Target, a UPF0033 domain-containing protein from Geoglobus (possibly a single domain of it): MRVIDLRGQKCMNHILKLEKEFRDAGEVFAAITDDESAIYDIPVWASSKGIEILEIRREGGLLKFLMRK

Starting binder, a nanobody (VHH): QVQLQESGGGLVQAGGSLRLSCAASGRTSGIIITGWFRKAPGKEREFVAAIDVRRGSTYYADSVKGRFAFSRDNAKNTVYLQMNSLKPEDTAVYYCVAKALIRLDDTVFRLYNYWGQGTQVTVSS

This is the structural model for those sequences.
């Protein structure tokens, strides 16, 4: 399973990186980020792409999103 | 927990306009996204428009940009989709969707989807 590392990216930049990199990911993929705004931003992005969010975890200052295309 | 009621669908000639409404009731406090999807015969359900409830940012599918406008009335827990310059290709059942972010414990969140029953929009040539 591909894990897209968005650490160090803020707001628009983490979405831009996610948009570029999810195309090469398999049907199920994950993203990790240290930006708390992602709790809202990634679900909005996923919704616009028809991507299902299977799970969201907060661990050690990170948010991890498990997604399916 | 969340009930969505669509209205405003109907039959209209190409070039015409319709305004869809979606009223939310029930446990609405966790909703972070409200939006519209559509399903046409022989096609998969497609994204139309959404609003980030907390920030107010709106998002549109490329096929409707410039023609459709999303708005909301927070006092009534209602969102609207103003559809202008309608084309026969816009014919579909339009569904309102609400997505609620629920914290299950200190570590885990879940995103729940609530769908309305759908309203038919038919655009004649």
């Amino acid at each position: 399973m591909r894990v897209i590392d968005l650490r160090g990216q803020k707001c628009m930049n983490h979405i831009l990186k996610l948009e570029k990199e999810f195309r090469d990911a398999g049907e199920v993929f994950a993203a990790i980020t240290d930006d708390e705004s992602a709790i809202y931003d990634i679900p909005v992005w996923a919704s616009s792409k028809g991507i299902e969010i299977l799970e969201i975890r907060r661990e050690g200052g990170l948010l991890k999103f498990l997604m399916r295309k | 927990q969340v009930q969505l009621q669509e209205s405003g669908g109907g039959l209209v000639q190409a070039g015409g306009s319709l305004r869809l409404s979606c009223a939310a009731s029930g446990r609405t406090s966790g909703i972070i996204i409200t939006g519209w999807f559509r399903k046409a015969p022989g096609k998969e359900r497609e994204f139309v428009a959404a609003i980030d409830v907390r920030r107010g940012s709106t998002y549109y599918a490329d096929s409707v940009k410039g023609r459709f406008a999303f708005s909301r009335d927070n006092a009534k827990n209602t969102v609207y989709l103003q559809m202008n310059s309608l084309k026969p290709e816009d014919t579909a059942v339009y569904y309102c969707v609400a997505k609620a972010l629920i914290r299950l414990d200190d570590t885990v969140f879940r995103l729940y989807n609530y769908w309305g029953q759908g309203t038919q929009v038919t655009v004649s040539s």

The site combines a helical surface, including target I39, Y40, D41, P43, V44, S47 and S48, with a strand spanning target I53 to R58. Binder CDR1 and CDR2 face the helix, while CDR3 reaches both helix and strand. Numbering is sequential along each chain, and residues belong to the binder unless assigned to the target.

All structures, and all judgments of whether binding rises, falls or holds, are computed rather than measured. Each step mutates the reference, the best design up to that point, and is compared with it.

## Step 1

R55K+Y59H+K99P+L101E alters R55, which forms a salt bridge with target D41, and Y59, K99 and L101, which rest against target V44, S47 and I39, respectively. Upon these mutations, the complex is predicted to form far less readily, and they are dropped. No reliable binding geometry emerges. A charge beside hydrophobic target I39 or a proline constraining CDR3 could be responsible, but the effects cannot be separated.

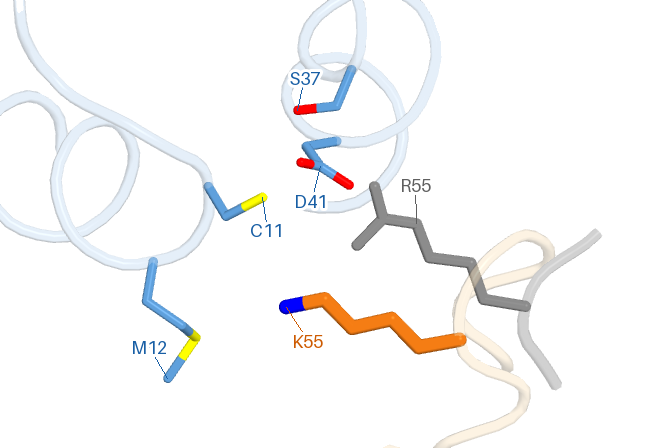
R55K overlaid on the reference pose near target C11, M12, S37 and D41, with the old side chain gray, the new one orange and target residues blue. Here and below, any dashes link polar atoms that lie close in one sampled model; the text counts only contacts that most of the models share.

## Step 2

G30S adds a small polar side chain at a CDR1 position with no persistent target contact. With G30S, predicted affinity stays about where it was, and the reference stands. S30 also remains out of contact, which probably explains the tolerance.

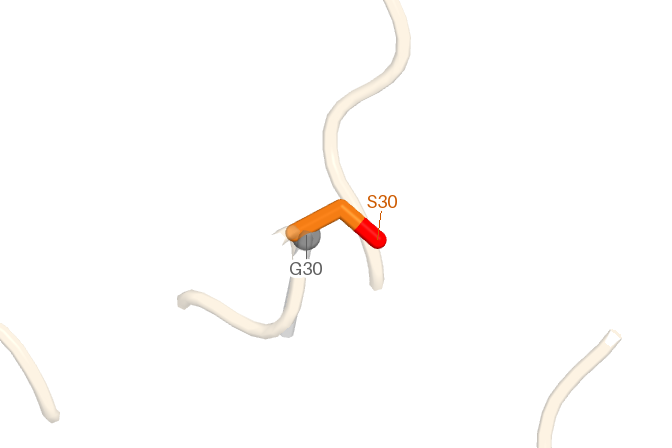
G30S, with no target residue near enough to show.

## Step 3

T107G removes the side chain of a CDR3 residue whose backbone hydrogen-bonds to that of target R58. The variant is predicted to bind less strongly than the reference and is set aside. The bond survives, and R103 no longer lies near the like-charged target R58, so the contacts do not explain the decline.

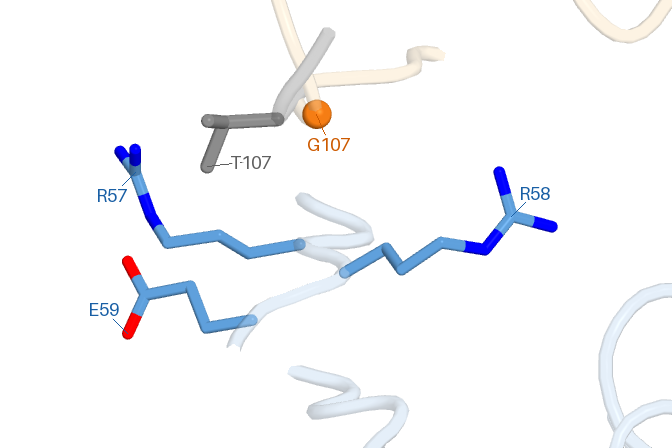
T107G beside target R57, R58 and E59.

## Step 4

D52S neutralizes a CDR2 residue that lies against target V44 and close to the acidic target D41. Upon D52S, the modelled complex forms more readily, and the variant becomes the reference.

S52 keeps the contact with target V44, while R54 gains a hydrogen bond to target Y40 and R55 settles against the same residue. V108 picks up target E55, although K99 loses target S47 and F109 its packing on target I56. Relief of repulsion between the two aspartates probably lets CDR2 sit better on the helix.

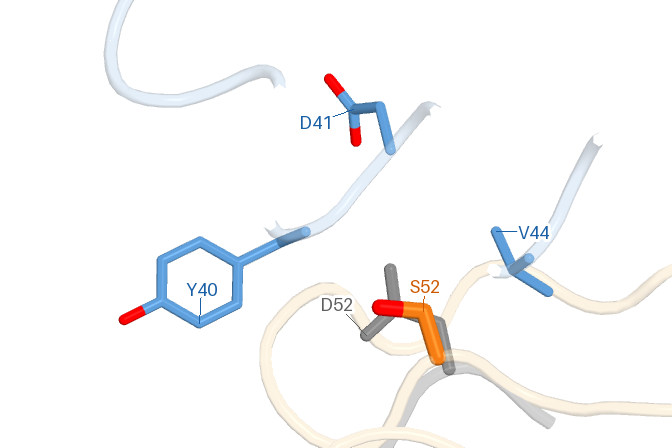
D52S among target Y40, D41 and V44.

## Step 5

R55T+R110W replaces R55, which leans on target Y40 and pairs with target D41, and R110, which only grazes target L54. With this pair, predicted affinity falls sharply, and neither is kept. T55 hardly reaches target D41 and W110 finds no lasting partner, though F109 regains target I56. The lost salt bridge is the likeliest cause, but it is not tested alone.

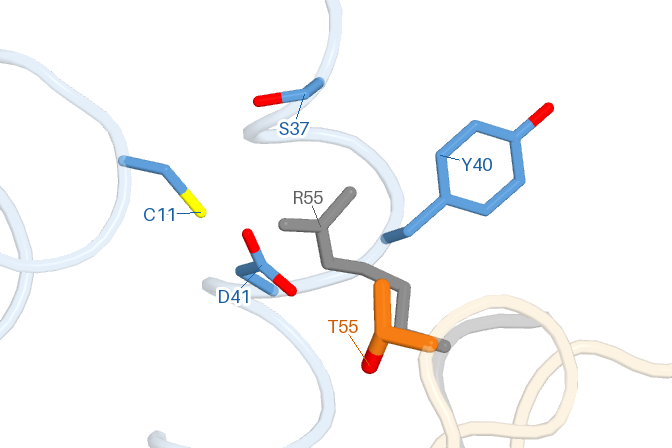
R55T near target C11, S37, Y40 and D41.

## Step 6

T107G is tried again, now alongside S52, with T107 still bonded to the backbone of target R58. The variant appears in the model to bind about as strongly as the reference, which is retained. Glycine preserves the bond, which needs no side chain. The contrast with step 3 suggests that its effect depends on the surrounding sequence.

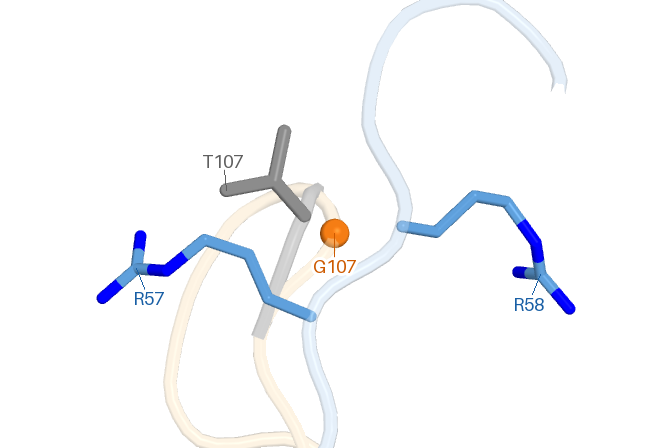
T107G beside target R57 and R58.

## Step 7

R54M+R55K+L101N+D106E changes R54 and R55, which engage target Y40 and D41, L101, which contacts target I39, and D106, which has no steady partner. Upon these mutations, the complex is predicted to form far less readily, and the set is discarded. The model cannot place the binder with confidence. Disturbing both arginines while putting a polar group beside target I39 plausibly weakens both loops' hold.

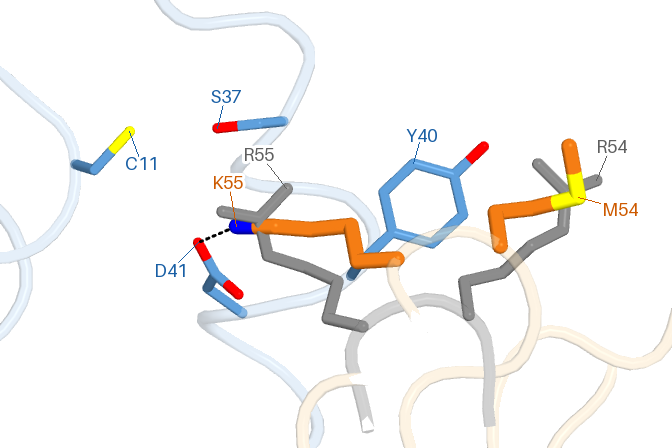
R54M+R55K near target C11, S37, Y40 and D41.

## Step 8

R54F+T107S+F109G+L111S alters R54 at target Y40 and much of the CDR3 interface. T107 and F109 pair with the backbones of target R58 and I56, F109 also covers target I39 and R58, and L111 meets target P43 and I53. With these mutations, predicted affinity drops steeply, and none is kept. No dependable pose remains, perhaps because F109G and L111S strip away so much hydrophobic surface.

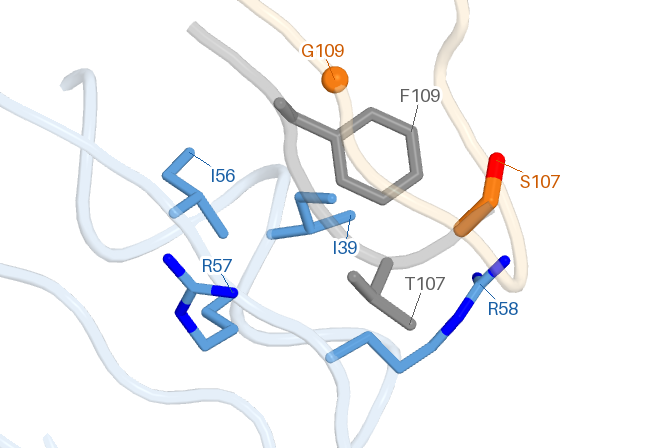
T107S+F109G overlaid on the reference pose beside target I39, I56, R57 and R58.

## Step 9

L101V+R110V shortens the leucine on target I39 and the arginine that brushes target L54. The variant is predicted to bind far less strongly than the reference and is dropped. Both valines keep those partners, and F109 and L111 gain target I56, while Y59 loses target S48. These modest shifts do not account for so large a decline.

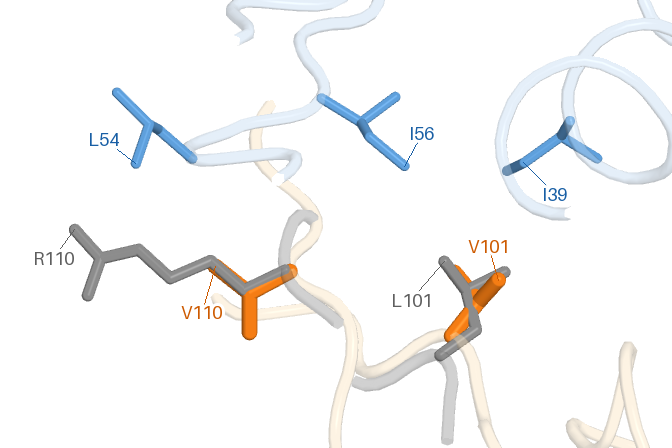
L101V+R110V with target I39, L54 and I56.

## Step 10

D106P places proline at a CDR3 position without a stable target contact. Upon D106P, the modelled complex forms less readily, so the reference stands. P106 makes no contact either, and F109 gains target I56. The contacts offer no explanation, though proline may restrict the loop just before it pairs with the target strand.

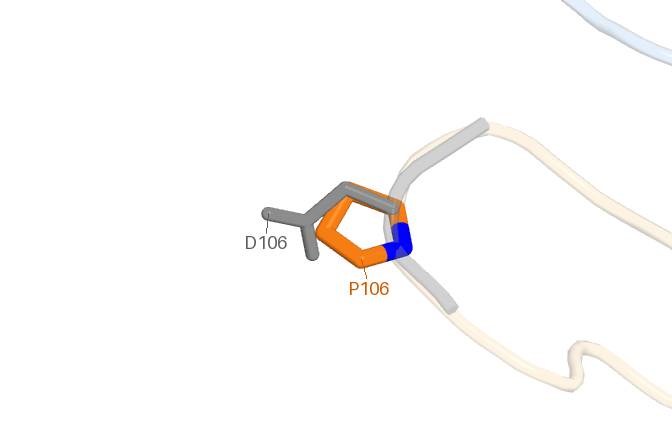
D106P, with no target residue within drawing range.

## Step 11

I33V+R54Y changes I33, which sits on target P43 and V44, and R54, which rests on and hydrogen-bonds to target Y40. With this pair, predicted affinity rises, and the variant becomes the reference. V33 keeps both partners, while Y54 lies against target Y40 without the hydrogen bond. A better fit of the smaller valine or favorable aromatic packing could contribute, but neither is isolated.

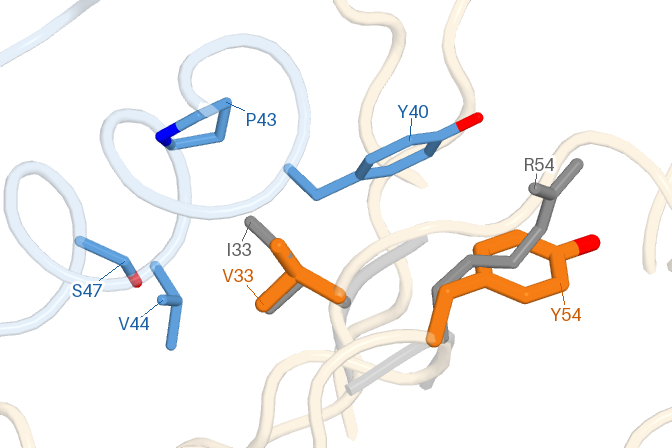
I33V+R54Y facing target Y40, P43, V44 and S47.

## Step 12

V33W+S52W+T107Y+F109H introduces aromatic rings at both parts of the site. V33 contacts target P43 and V44, and S52 touches target V44 and bonds to the backbone of target Y40. T107 and F109 pair with the strand and lie against target E59 and R58, respectively. The variant is predicted to bind far less strongly than the reference and is discarded. Its placement is uncertain, possibly because the tryptophans crowd the helix.

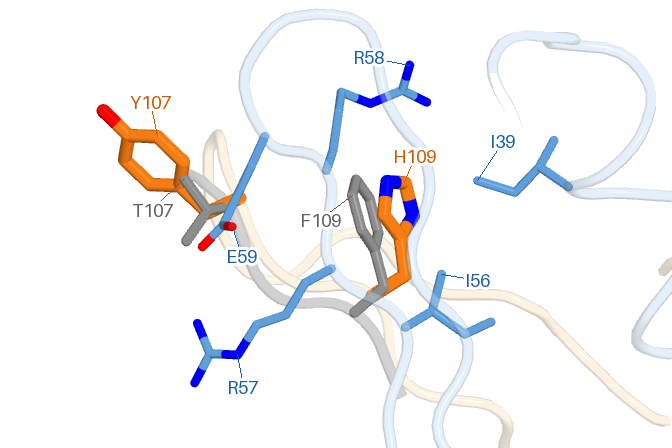
T107Y+F109H near target I39, I56, R57, R58 and E59.

## Step 13

V53L+Y54R+S57T+T107G mutates V53, which has no regular contact, Y54 on target Y40, and S57, which skims target V44. It also removes the side chain of T107, a residue that touches target E59 and bonds to target R58. Upon these mutations, the complex is predicted to form more readily, and the variant becomes the reference.

R54 recovers its hydrogen bond to target Y40, T57 lightly touches target D41 and V44, and L53 stays out of contact. G107 keeps the backbone bond, and F109 gains packing on target I56. The restored hydrogen bond may help, although step 11 improves without it. Glycine alone gives no gain in steps 3 and 6, so credit stays with the combination.

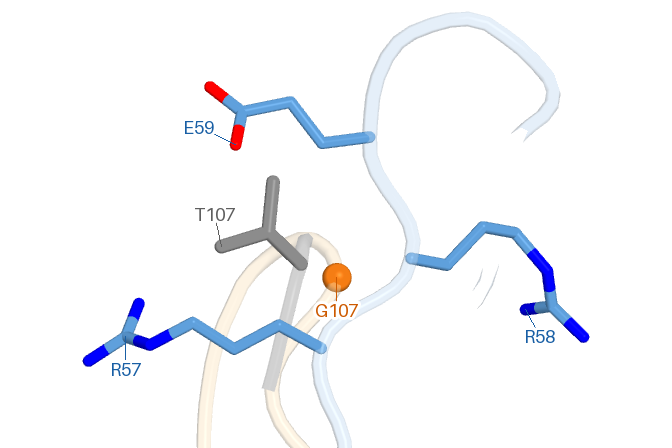
T107G next to target R57, R58 and E59.

## Step 14

F109Y adds a hydroxyl to the ring lying on target I56 and R58. With F109Y, predicted affinity is essentially unchanged, and F109 stays. Tyrosine keeps the packing and backbone bond at target I56 but loses target R58, suggesting that this last contact is dispensable.

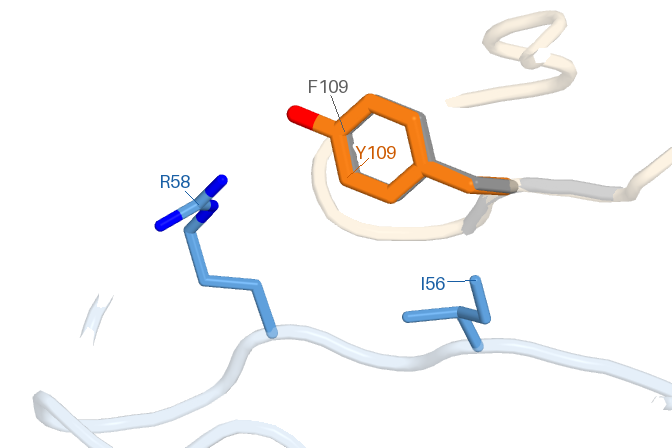
F109Y beside target I56 and R58.

## Step 15

A50M+K99Y enlarges A50, which just reaches target V44 and S47, and replaces K99, which contacts target S47. The variant is predicted to bind far less strongly than the reference and is dropped.

M50 meets target V44, Y99 touches target P43 and hydrogen-bonds to target S47, and S52 gains target Y40. However, I32 and V33 lose target P43, and framework F47 loses target S47. The added bulk seems to displace existing contacts worth more than the new ones.

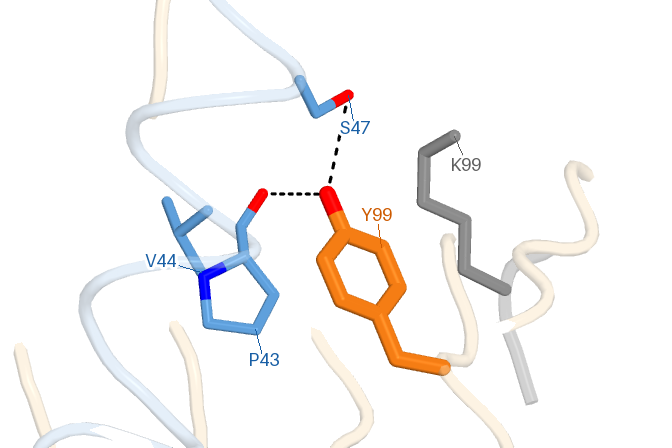
K99Y with target P43, V44 and S47.

## Step 16

D105R reverses the charge of a CDR3 residue with no sustained target contact. Upon D105R, the modelled complex forms about as readily, and the reference is retained. R105 approaches the like-charged target R57 at no evident cost, perhaps because solvent screens the charges.

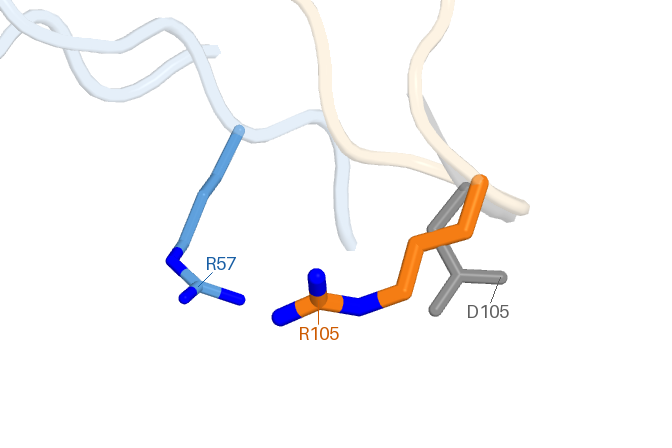
D105R near target R57.

## Step 17

S52G removes the side chain resting on target V44. With S52G, predicted affinity holds roughly level, and S52 stays. Glycine scarcely reaches target V44, and R55 loses its packing on target Y40. This tolerance suggests that step 4 owes more to removing the charge than to serine itself.

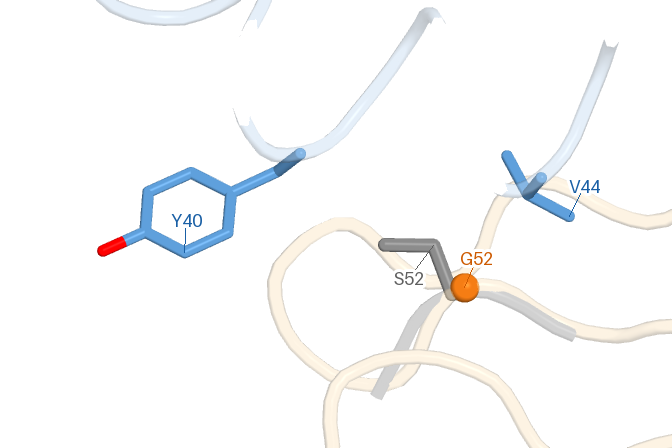
S52G beside target Y40 and V44.

## Step 18

I102V+F109Y trims I102, which has no steady partner, and revisits F109, which lies on target I56 and R58. The variant is expected to bind about as strongly as the reference and is not adopted. V102 remains out of contact, while Y109 keeps only the backbone bond to target I56. That bond may matter more than the ring's exact packing.

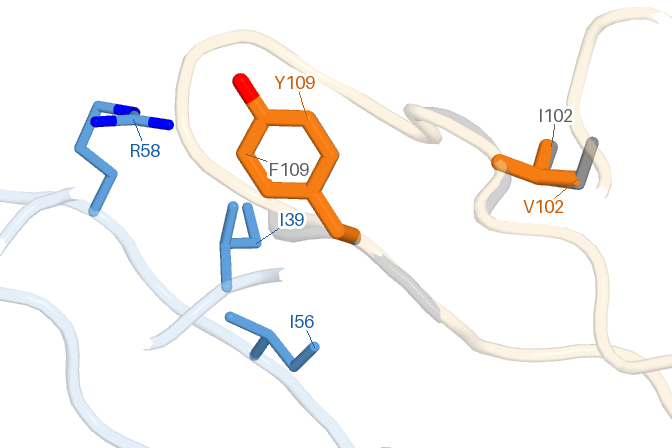
I102V+F109Y with target I39, I56 and R58.

## Final design and preferences of the target

The best design comes from step 13 and carries I33V+D52S+V53L+S57T+T107G. It is predicted to bind far more strongly than the starting nanobody, through a confidently modelled interface.

Final sequence: QVQLQESGGGLVQAGGSLRLSCAASGRTSGIIVTGWFRKAPGKEREFVAAISLRRGTTYYADSVKGRFAFSRDNAKNTVYLQMNSLKPEDTAVYYCVAKALIRLDDGVFRLYNYWGQGTQVTVSS

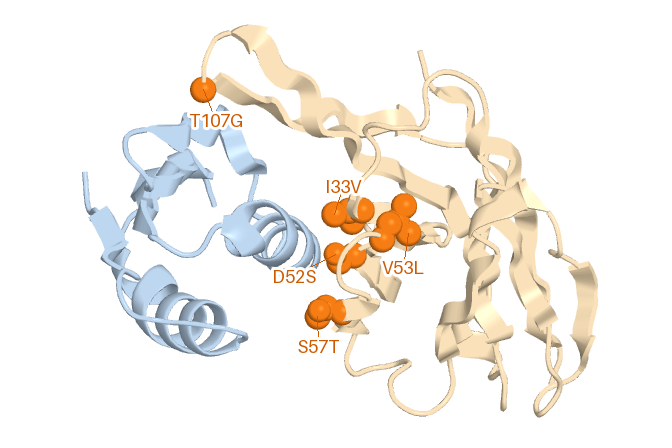
The final complex, with the target pale blue, the binder pale orange and side chains that differ from the start as orange spheres.

On the helix, the predictions favor aliphatic I32 and V33 over target Y40, P43 and V44, flanked by F47, Y59 and K99 toward target S47 and S48. The clearest preference is for a small, uncharged residue at binder position 52, near target D41. Arginine or tyrosine at binder position 54 suits target Y40. R55, paired with target D41, and L101, on target I39, appear worth keeping, since every variant replacing either fares far worse, although always with other mutations present.

Along the strand, the predictions favor backbone hydrogen bonds from binder positions 107 and 109 to target R58 and I56. Phenylalanine or tyrosine serves at 109, with V108 against target E55 and hydrophobic L111 against target P43 and I53. Glycine at 107 is acceptable in some backgrounds.

The predictions disfavor an acid at binder position 52 and proline at 106. Less certainly, because the evidence comes from combined mutations, they also disfavor added bulk at 33, 50, 52 and 99, and the loss of large hydrophobic side chains from CDR3.